# Successive Substitutions in a Nanobody Against Nuclear Receptor 2C2-Associated Protein

The most distinctive feature of the site studied here is a phenylalanine on a loop near the C-terminal end of the target, a large aromatic side chain on which several binder residues converge. The target is nuclear receptor 2C2-associated protein, from Bilateria; the chain used may be a single domain of it.

Target sequence: MDNHCRVSSVLQRDVKQFGKQFLFDKNEDTCWNSDQGSSQWITIEFPQNVWVSQIHIQFQGGFSSKACILEGCQKDEEFVKIADFYPEDTNAHQRFTFSEQSVHKLKITFTNSTDLFGRIIVYHLDLHGHK

The binder was a nanobody, a single antibody domain that contacts its target mainly through three variable loops (CDR1 to CDR3) carried on a framework.

Starting binder sequence: QVQLVESGGGLVQAGGSLRLSCAASGYTVDDLSTGWFRQAPGKEREGVAAMLSIGGYTLYADSVKGRFTISRDKGKNTVYLQMDSLKPEDTATYYCAAWDDLISPGRGGQWGQGTQVTVSS

The two are predicted to dock like this:
């Protein structure tokens, strides 16, 4: 997994309890918990270009997003839209497949949080594809 | 059983202030998250301010930051919303809600009946 993950926000900036590292640690008891706001996102920069075709994500129900935008770009280029996807508002592990893309960076934007303060909580994020 | 009773709504001119009260029974205001939500006619309910049980953190909608303050009085088991510099777009029915941190108030909170706030220009 790429070491250069960034997130839009963390609840009260408490990165030790709710930070981005918990997206990838495969621990069901830990999560990224965003702060409030109308726009939450995750970006991932890979050490080299990779081909990606599937997102695997697990939310906390009640803190998911009804609509998400996936964007990608090559090194030093602007993000271009790859797909929209529409998660169910549950704790289930969910998978979203899209046309395979070669990217240096990915961005997932959560455009319609199910939380009344706009928060997003994610227990697990994984990207599938090949080099 | 959890009960929440709001009071303090009314009609106020733009630039004015109101203080809403949410009297809680059936729980201690430290044990659950408590917050204020509002709904204008024809619009979806939105979060205004919350005091989370986890960490004691407060949340504020961007549209009210700097103008509204949530607080509590443990002795009265009451949560307040101080609303200053009111604008016509703050006009709505204001609801108090209590919820567990792992269950969003929109999915499974306990709600008061609401109090009307009307801000005239």
């Amino acid at each position: 997994m790429d070491n250069h993950c960034r997130v839009s926000s963390v609840l009260q900036r408490d990165v030790k309890q709710f930070g981005k590292q918990f997206l990838f640690d495969k621990n069901e008891d830990t999560c990224w918990n965003s702060d409030q706001g109308s726009s939450q996102w995750i970006t991932i920069e890979f050490p080299q270009n990779v081909w990606v075709s599937q997102i695997h994500i697990q939310f906390q129900g009640g803190f998911s997003s009804k609509a998400c935008i996936l964007e990608g770009c090559q090194k030093d280029e602007e993000f271009v839209k790859i797909a929209d996807f529409y998660p169910e508002d549950t704790n289930a592990h969910q998978r979203f497949t899209f046309s395979e893309q070669s990217v240096h960076k990915l961005k997932i934007t959560f455009t319609n949080s199910t939380d009344l303060f706009g928060r997003i909580i994610v227990y697990h994020l994984d990207l599938h594809g090949h080099k | 059983q959890v009960q929440l009773v709001e009071s303090g709504g009314g009609l106020v001119q733009a630039g004015g202030s109101l203080r809403l009260s949410c009297a809680a029974s059936g729980y201690t205001v430290d044990d659950l998250s408590t917050g204020w939500f509002r709904q204008a006619p024809g619009k979806e309910r939105e979060g205004v301010a919350a005091m989370l049980s986890i960490g004691g953190y407060t949340l504020y909608a961007d549209s009210v930051k700097g103008r509204f303050t949530i607080s509590r009085d443990k002795g009265k088991n009451t949560v307040y919303l101080q609303m200053d510099s009111l604008k016509p777009e703050d006009t709505a029915t204001y609801y108090c809600a209590a919820w567990d941190d792992l269950i969003s108030p929109g999915r499974g909170g306990q709600w008061g009946q609401g109090t009307q706030v009307t801000v005239s220009s």

Residues are numbered sequentially along each chain, not by an antibody scheme. The structures and the binding outcomes alike were computed from predicted interfaces, and none has been measured.

The phenylalanine is target Phe117. In the starting model, binder Phe37, Ala50 and Leu59 packed against it. Elsewhere in CDR2, binder Leu52 met target Leu11, Ile54 met target Phe18, and Tyr57 lay on target Leu11 and Gln12 while hydrogen-bonding to target Asp14. In CDR3, Ser104 and Arg107 rested on a glycine-rich target loop. Each round below altered the best design so far, called the parent.

## 1. Leu52Pro + Tyr57Thr + Ser104Thr

Outcome of Leu52Pro + Tyr57Thr + Ser104Thr: predicted to destabilize the complex with the target, so the parent was kept. In the parent, Leu52 packed on target Leu11, Tyr57 on Leu11 and Gln12 with a hydrogen bond to Asp14, and Ser104 on Gly62 and Phe63. The variant's pose was too uncertain for new contacts to be read. Loss of the tyrosine's aromatic ring may have contributed, but the three changes cannot be separated.

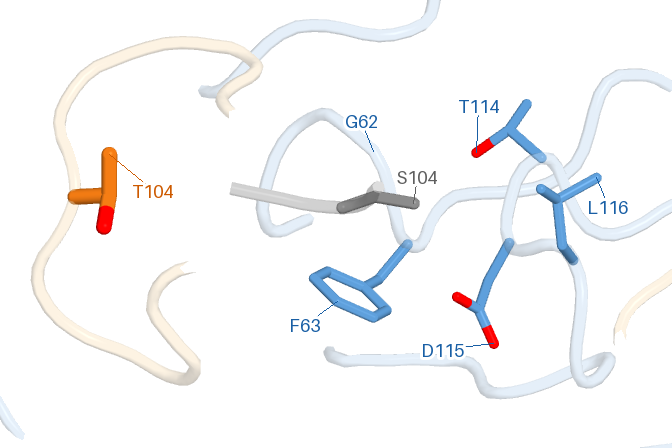
Ser104Thr, with the old side chain in gray, the new one in orange and target residues, including Gly62 and Phe63, in blue; the variant is laid onto the earlier design's pose. In every panel, a dashed line is a polar contact in that particular model; only those that persist from model to model count as bonds in the text.

## 2. Leu52Gln

Owing to Leu52Gln, the complex was predicted to weaken, and the parent stood. Leu52, in CDR2, had packed on target Leu11, one apolar side chain against another. No reliable placement emerged for the glutamine. A plausible reason is that its polar amide was a poorer partner for a leucine.

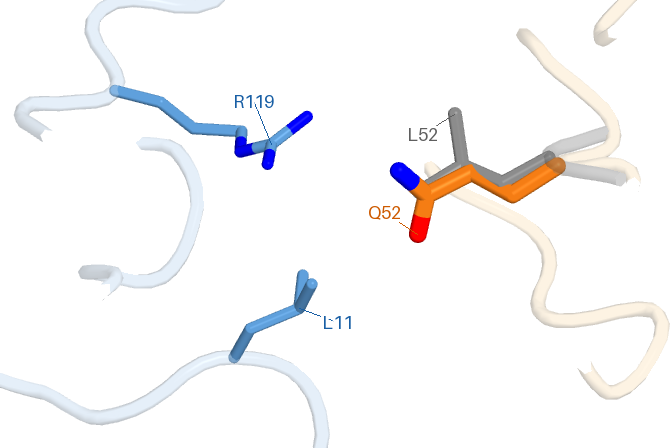
Leu52Gln beside target residues Leu11 and Arg119.

## 3. Leu59Arg

In silico, the Leu59Arg variant's predicted affinity declined relative to the parent, which was retained. Leu59 sits at the end of CDR2, where it packed on target Gln36 and Phe117. The model gave the arginine no dependable position, so its contacts remain unknown. The likely cost was the exchange of an apolar side chain for a charged one beside the phenylalanine.

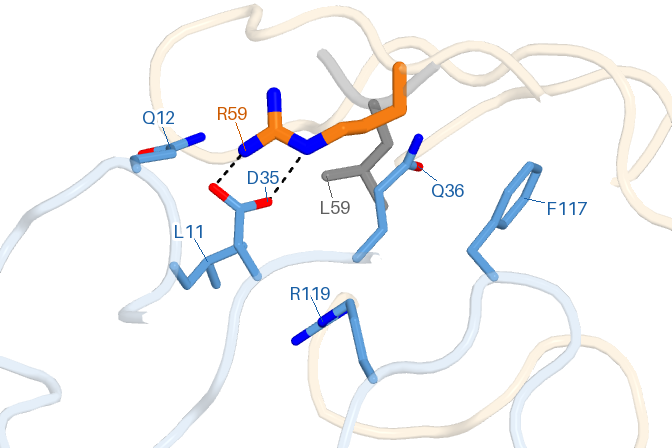
Leu59Arg, with target residues Gln36, Phe117 and Arg119 among those drawn.

## 4. Leu52Ile + Ile54Pro + Tyr57Phe

The substitution set Leu52Ile + Ile54Pro + Tyr57Phe was predicted to underperform the parent, and none of it was carried forward. All three residues lie in CDR2: Leu52 had packed on target Leu11, Ile54 on Phe18, and Tyr57 on Leu11 and Gln12 with a hydrogen bond to Asp14. The new pose could not be trusted. Phenylalanine lacks the hydroxyl of tyrosine and so could not replace that side-chain hydrogen bond, one possible cost among three inseparable changes.

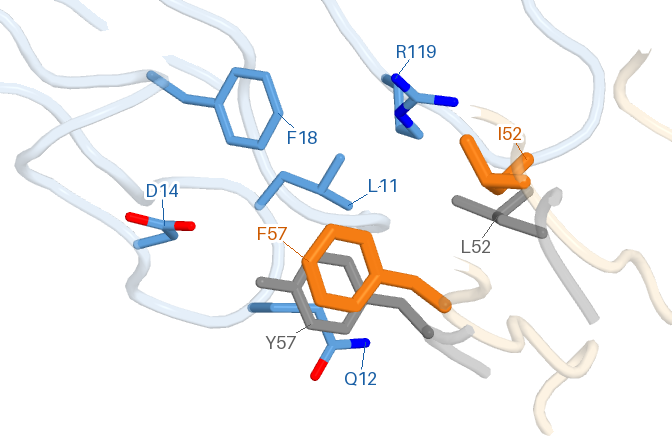
Tyr57Phe and Leu52Ile, with target residues Leu11, Gln12 and Asp14 among those drawn.

## 5. Ala50Phe

The expectation from the model was that Ala50Phe weakened binding, and the parent was unchanged. Ala50, at the start of CDR2, had packed on target Phe117. A second aromatic ring there might seem attractive, yet the variant's arrangement was left unresolved. One inference is that the much larger side chain did not fit this version of the interface.

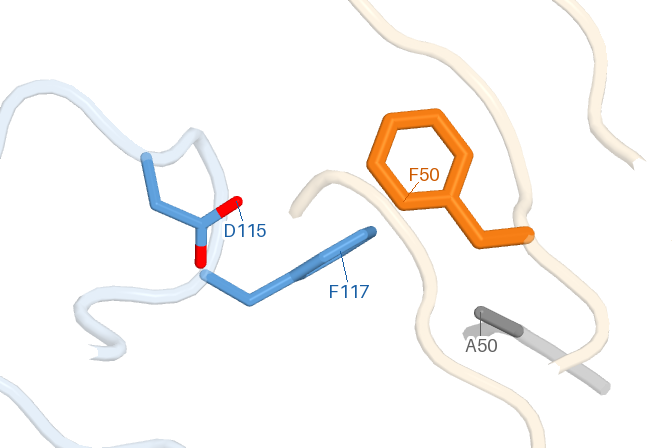
Ala50Phe beside target residues Asp115 and Phe117.

## 6. Gly55Lys

Outcome of Gly55Lys: predicted to stabilize the complex with the target, so the variant became the new parent. Gly55, in CDR2, had made no steady contact with the target. In its place, Lys55 formed a salt bridge with target Asp14 and a hydrogen bond to Gln17. The probable benefit was charge complementarity, a positive side chain meeting a negative one where there had been no side chain at all.

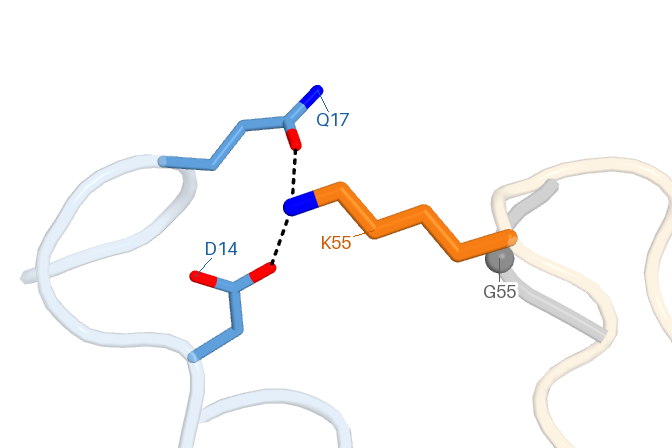
Gly55Lys beside target residues Asp14 and Gln17.

## 7. Leu59Arg

Owing to Leu59Arg, now tried on the parent carrying Lys55, the complex was predicted to weaken greatly, and that parent was kept. Leu59 packed on target Phe117 in this design. As in round 3, the arginine had no well-defined placement. The same inference holds: a charged side chain was a poor substitute for an apolar one against the aromatic ring. The added lysine did not rescue the change.

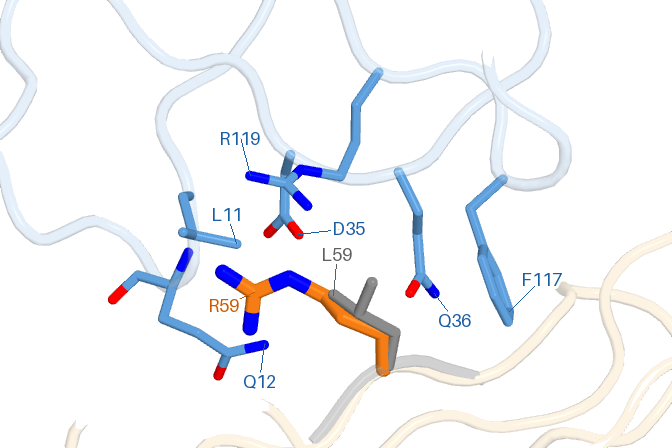
Leu59Arg, laid onto the earlier design's pose, with target residues Gln36, Phe117 and Arg119 among those drawn.

## 8. Ala50Phe + Leu102Trp + Ile103Met

In silico, the Ala50Phe + Leu102Trp + Ile103Met variant's predicted affinity improved over the parent, and all three substitutions were carried forward. Phe50 packed on target Phe117, as Ala50 had. In CDR3, Leu102 had offered only a backbone hydrogen bond to target Gln60; Trp102 kept it and also packed on Cys31, Gln60 and Ile121. Residue 103 made only marginal contact with Phe63 before and after.

Leu59 gained contact with target Arg119 and Ala61 with Phe117, while Phe37, Gly47 and Ser104 each lost a contact. The broad aromatic surface of tryptophan may account for part of the gain, but the set was not dissected. Notably, Ala50Phe alone had fared worse in the starting design.

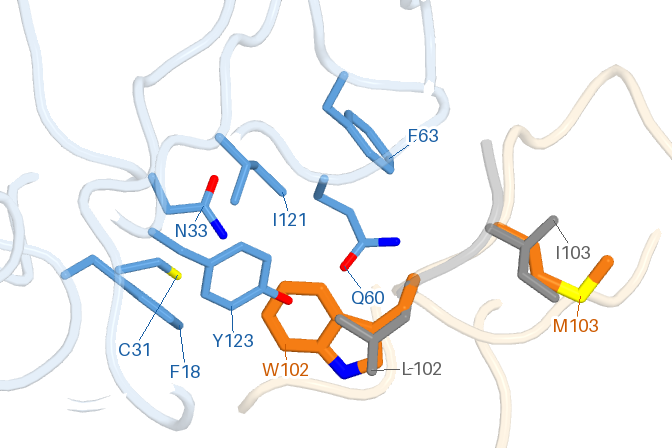
Leu102Trp and Ile103Met, with target residues Cys31, Gln60, Phe63 and Ile121 among those drawn.

## 9. Leu32Arg + Phe50Ala + Trp102Arg

The substitution set Leu32Arg + Phe50Ala + Trp102Arg was predicted to underperform the parent, which therefore stood. Position 32, in CDR1, lacked a steady target contact with either residue. Ala50 still packed on target Phe117. Arg102 retained the backbone hydrogen bond to Gln60 but lost the packing on Cys31, Gln60 and Ile121. Contacts made by Phe37, Gly47 and Ser104 returned, evidently without compensating. The missing aromatic surface at 102 is a reasonable suspect, though not an isolated one.

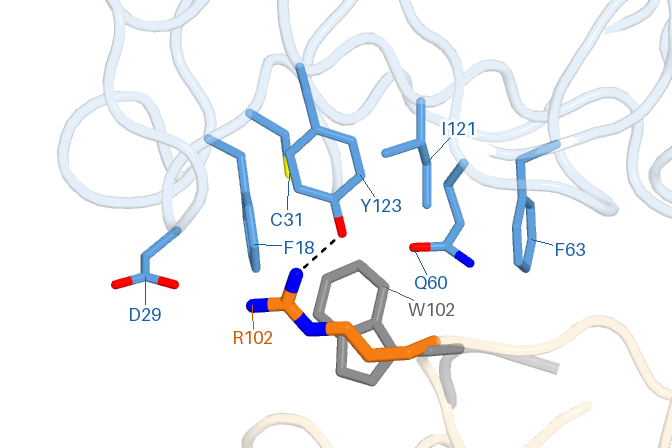
Trp102Arg, with target residues Cys31, Gln60 and Ile121 among those drawn.

## 10. Leu59Gln

The model's estimate was that Leu59Gln weakened binding, and the parent was retained. Leu59 now packed on target Gln36, Phe117 and Arg119. Gln59 kept the contact with Phe117 but lost the other two. The substitution replaced an apolar side chain with a polar one, which probably made for poorer packing across this patch.

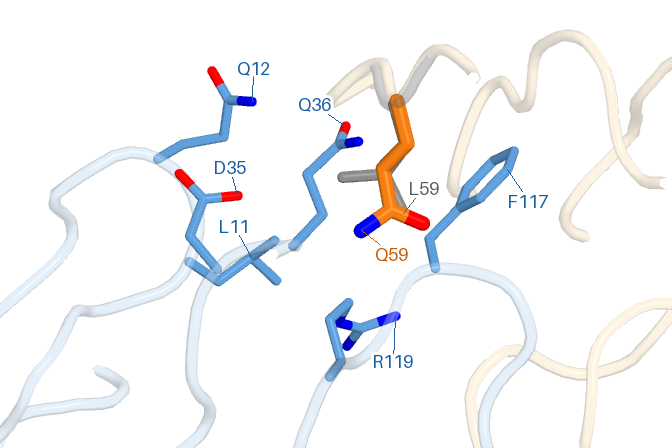
Leu59Gln, with target residues Gln36, Phe117 and Arg119 among those drawn.

## 11. Phe50Tyr + Thr58Gln + Trp102Arg

Outcome of Phe50Tyr + Thr58Gln + Trp102Arg: predicted to destabilize the complex with the target by a large margin, leaving the parent in place. Phe50 had packed on target Phe117, Thr58 had hydrogen-bonded through its backbone to Gln12, and Trp102 had covered Cys31, Gln60 and Ile121. The variant's contacts could not be assigned. Loss of the tryptophan's aromatic surface may again have mattered, but the set does not show which change did the damage.

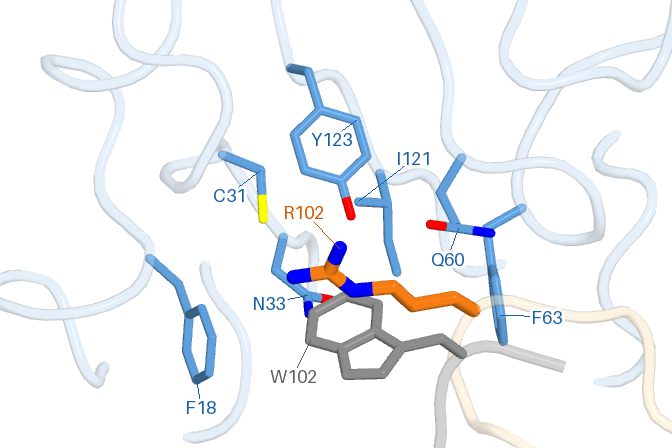
Trp102Arg, with target residues Cys31, Gln60 and Ile121 among those drawn.

## 12. Phe50Arg + Asp101Met + Arg107Leu

Owing to Phe50Arg + Asp101Met + Arg107Leu, the complex was predicted to weaken greatly, so the parent was kept. Phe50 had packed on target Phe117; in CDR3, Asp101 had only grazed Phe63, and Arg107 had no steady contact in this parent. No credible new pose was available. Since only Phe50 had made a substantial contact, its replacement by a charged side chain is the likeliest cause, though the set leaves this unproven.

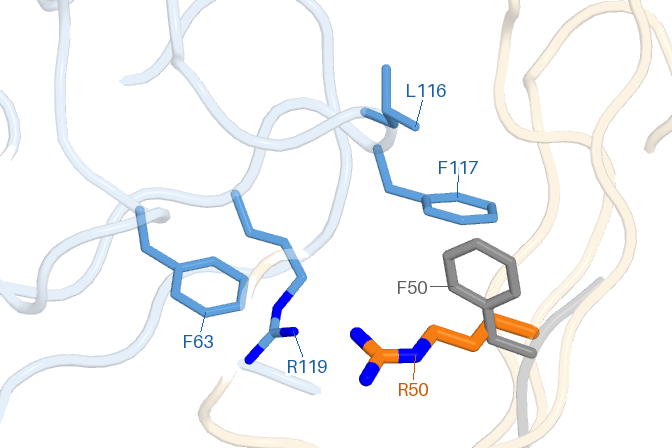
Phe50Arg, with target residues Leu116, Phe117 and Arg119 among those drawn.

## 13. Leu59His

In silico, the Leu59His variant's predicted affinity declined sharply relative to the parent, which stood. Leu59 had packed on target Gln36, Phe117 and Arg119, and the histidine could not be placed with confidence. Histidine has a ring, but a polar one, and that polarity may have suited the patch less well than leucine's apolar side chain.

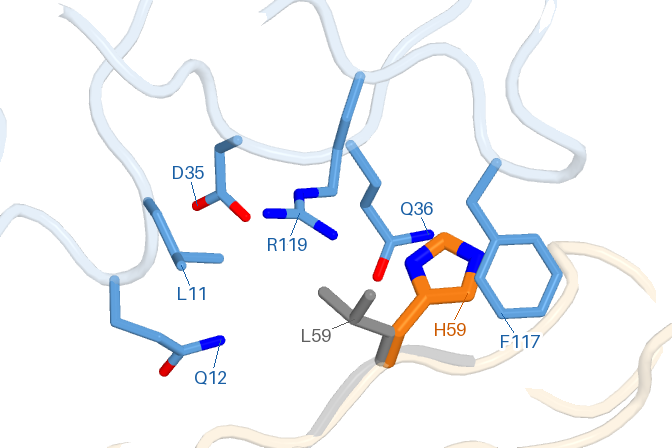
Leu59His, laid onto the earlier design's pose, with target residues Gln36, Phe117 and Arg119 among those drawn.

## 14. Ser33Ala

The substitution Ser33Ala was predicted to outperform the parent, and the variant took its place. Residue 33, in CDR1, had no steady contact with the target as serine or as alanine. The one recorded gain was elsewhere: binder Pro105, in CDR3, now packed on target Leu116. How a small change at 33 might have led to that contact is not explained by the interface.

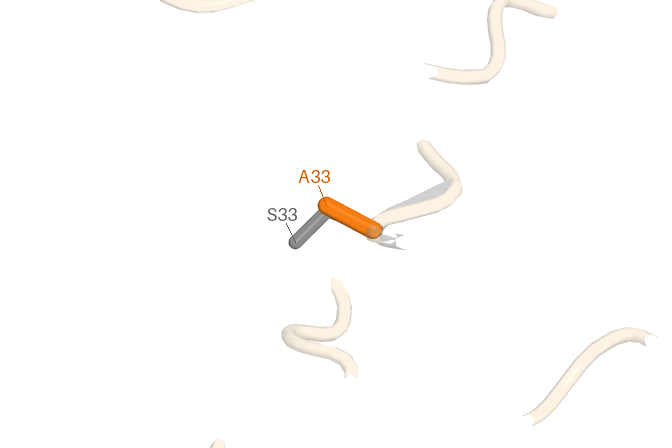
Ser33Ala, with no target residue close enough to be drawn.

## 15. Leu52Glu

The computed expectation was that Leu52Glu weakened binding severely, and the Ala33 parent was retained. Leu52 had packed on target Leu11, and the glutamate found no convincing position. As with glutamine in round 2, a polar side chain replaced an apolar one; here it was also charged, which probably suited a leucine neighbor even less.

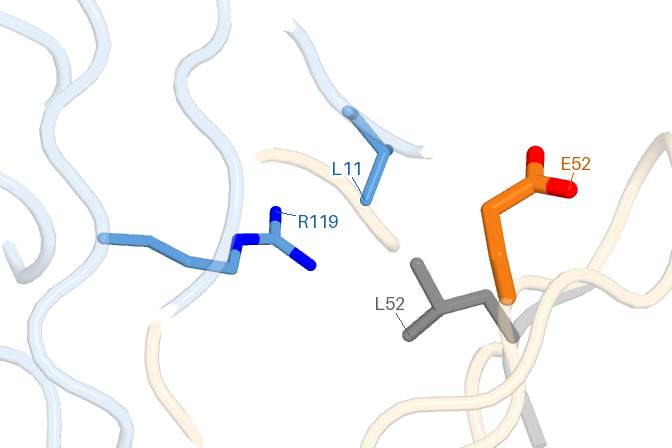
Leu52Glu beside target residues Leu11 and Arg119.

## 16. Lys55Met + Thr58Tyr + Leu59Tyr

Outcome of Lys55Met + Thr58Tyr + Leu59Tyr: predicted to destabilize the complex with the target by a wide margin, so the parent stood. Lys55 had made the salt bridge with target Asp14 and the hydrogen bond to Gln17, Thr58 the backbone hydrogen bond to Gln12, and Leu59 the packing on Gln36, Phe117 and Arg119. The new pose was indeterminate. Methionine carries no charge and could not have preserved the salt bridge, but the share of each change is unknown.

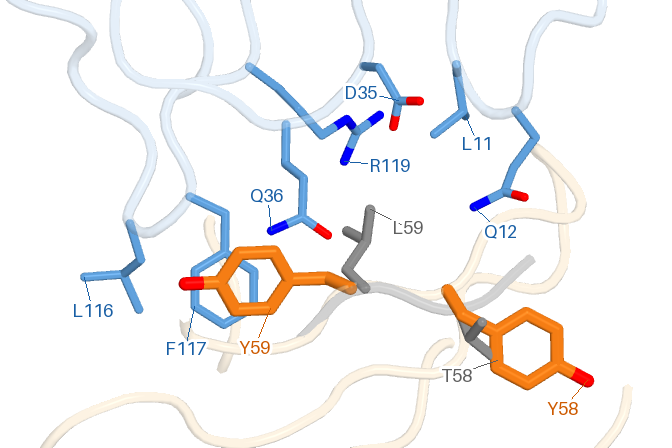
Leu59Tyr and Thr58Tyr, laid onto the earlier design's pose, with target residues Gln12, Gln36, Phe117 and Arg119 among those drawn.

## 17. Lys55Gly + Trp102Gly + Gly109Ala

Owing to Lys55Gly + Trp102Gly + Gly109Ala, the complex was predicted to weaken greatly, and the parent was retained. Lys55 had paired with target Asp14 and Gln17, Trp102 had packed on Cys31, Gln60 and Ile121, and Gly109 had no steady contact. The variant's interface could not be resolved. Glycine has no side chain with which to replace either the charge or the aromatic surface, a likely cause that the combined set cannot apportion.

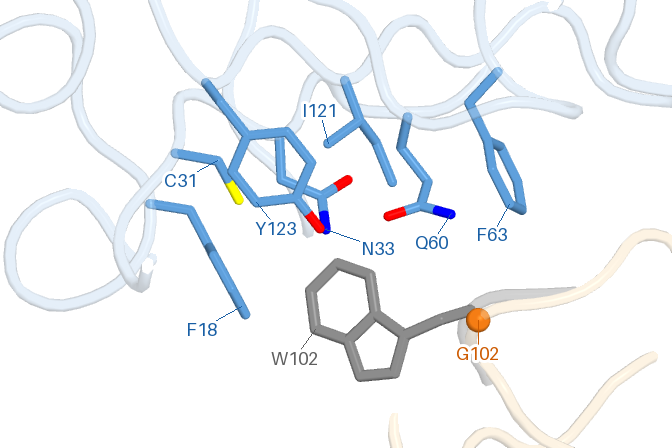
Trp102Gly, laid onto the earlier design's pose, with target residues Cys31, Gln60 and Ile121 among those drawn.

## The best design

The best design was the variant from round 14, which combined Ser33Ala, Ala50Phe, Gly55Lys, Leu102Trp and Ile103Met. It was predicted to bind far better than the starting nanobody.

Final binder sequence: QVQLVESGGGLVQAGGSLRLSCAASGYTVDDLATGWFRQAPGKEREGVAFMLSIKGYTLYADSVKGRFTISRDKGKNTVYLQMDSLKPEDTATYYCAAWDDWMSPGRGGQWGQGTQVTVSS

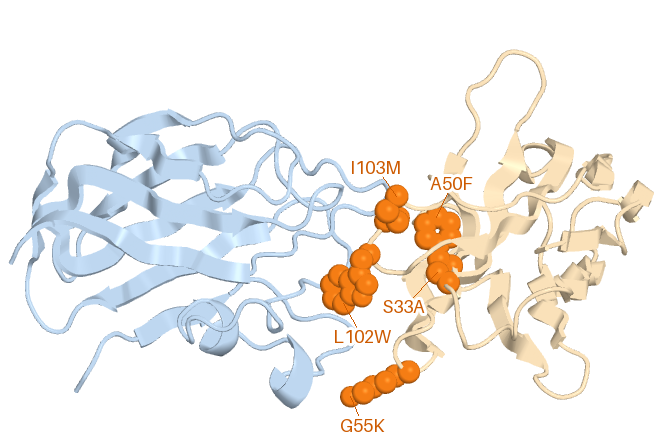
The whole final complex, with the target in pale blue, the binder in pale orange and the side chains that differ from the start as orange spheres.

## What this target wants from a binder

The predictions favored a largely apolar CDR2 with one well-placed positive charge. At position 59, leucine suited target Phe117 and its neighbors: arginine, glutamine and histidine each did worse alone, and tyrosine did worse within a set. At position 52, leucine was likewise preferred against target Leu11. Glutamine and glutamate failed individually, whereas proline and isoleucine were tested only in combination.

Position 55 called for lysine, which faced target Asp14 and Gln17. Its introduction was the clearest isolated gain with a visible contact to explain it; its removal was tested only alongside other changes.

Tryptophan at 102 was favored for its cover over target Cys31, Gln60 and Ile121, and sets replacing it with arginine or glycine did worse. Phenylalanine at 50 belonged to the same improved set, but its value appeared to depend on context, because it did worse alone in the starting design. Neither residue's own contribution was isolated.

Ile54 and Tyr57 completed the CDR2 surface, against target Phe18 and around Asp14, and were best left alone on the limited evidence available. Alanine at 33 was favored without any direct contact. The main things to avoid were polar or charged side chains at 52 and 59, and the loss of several established contacts at once.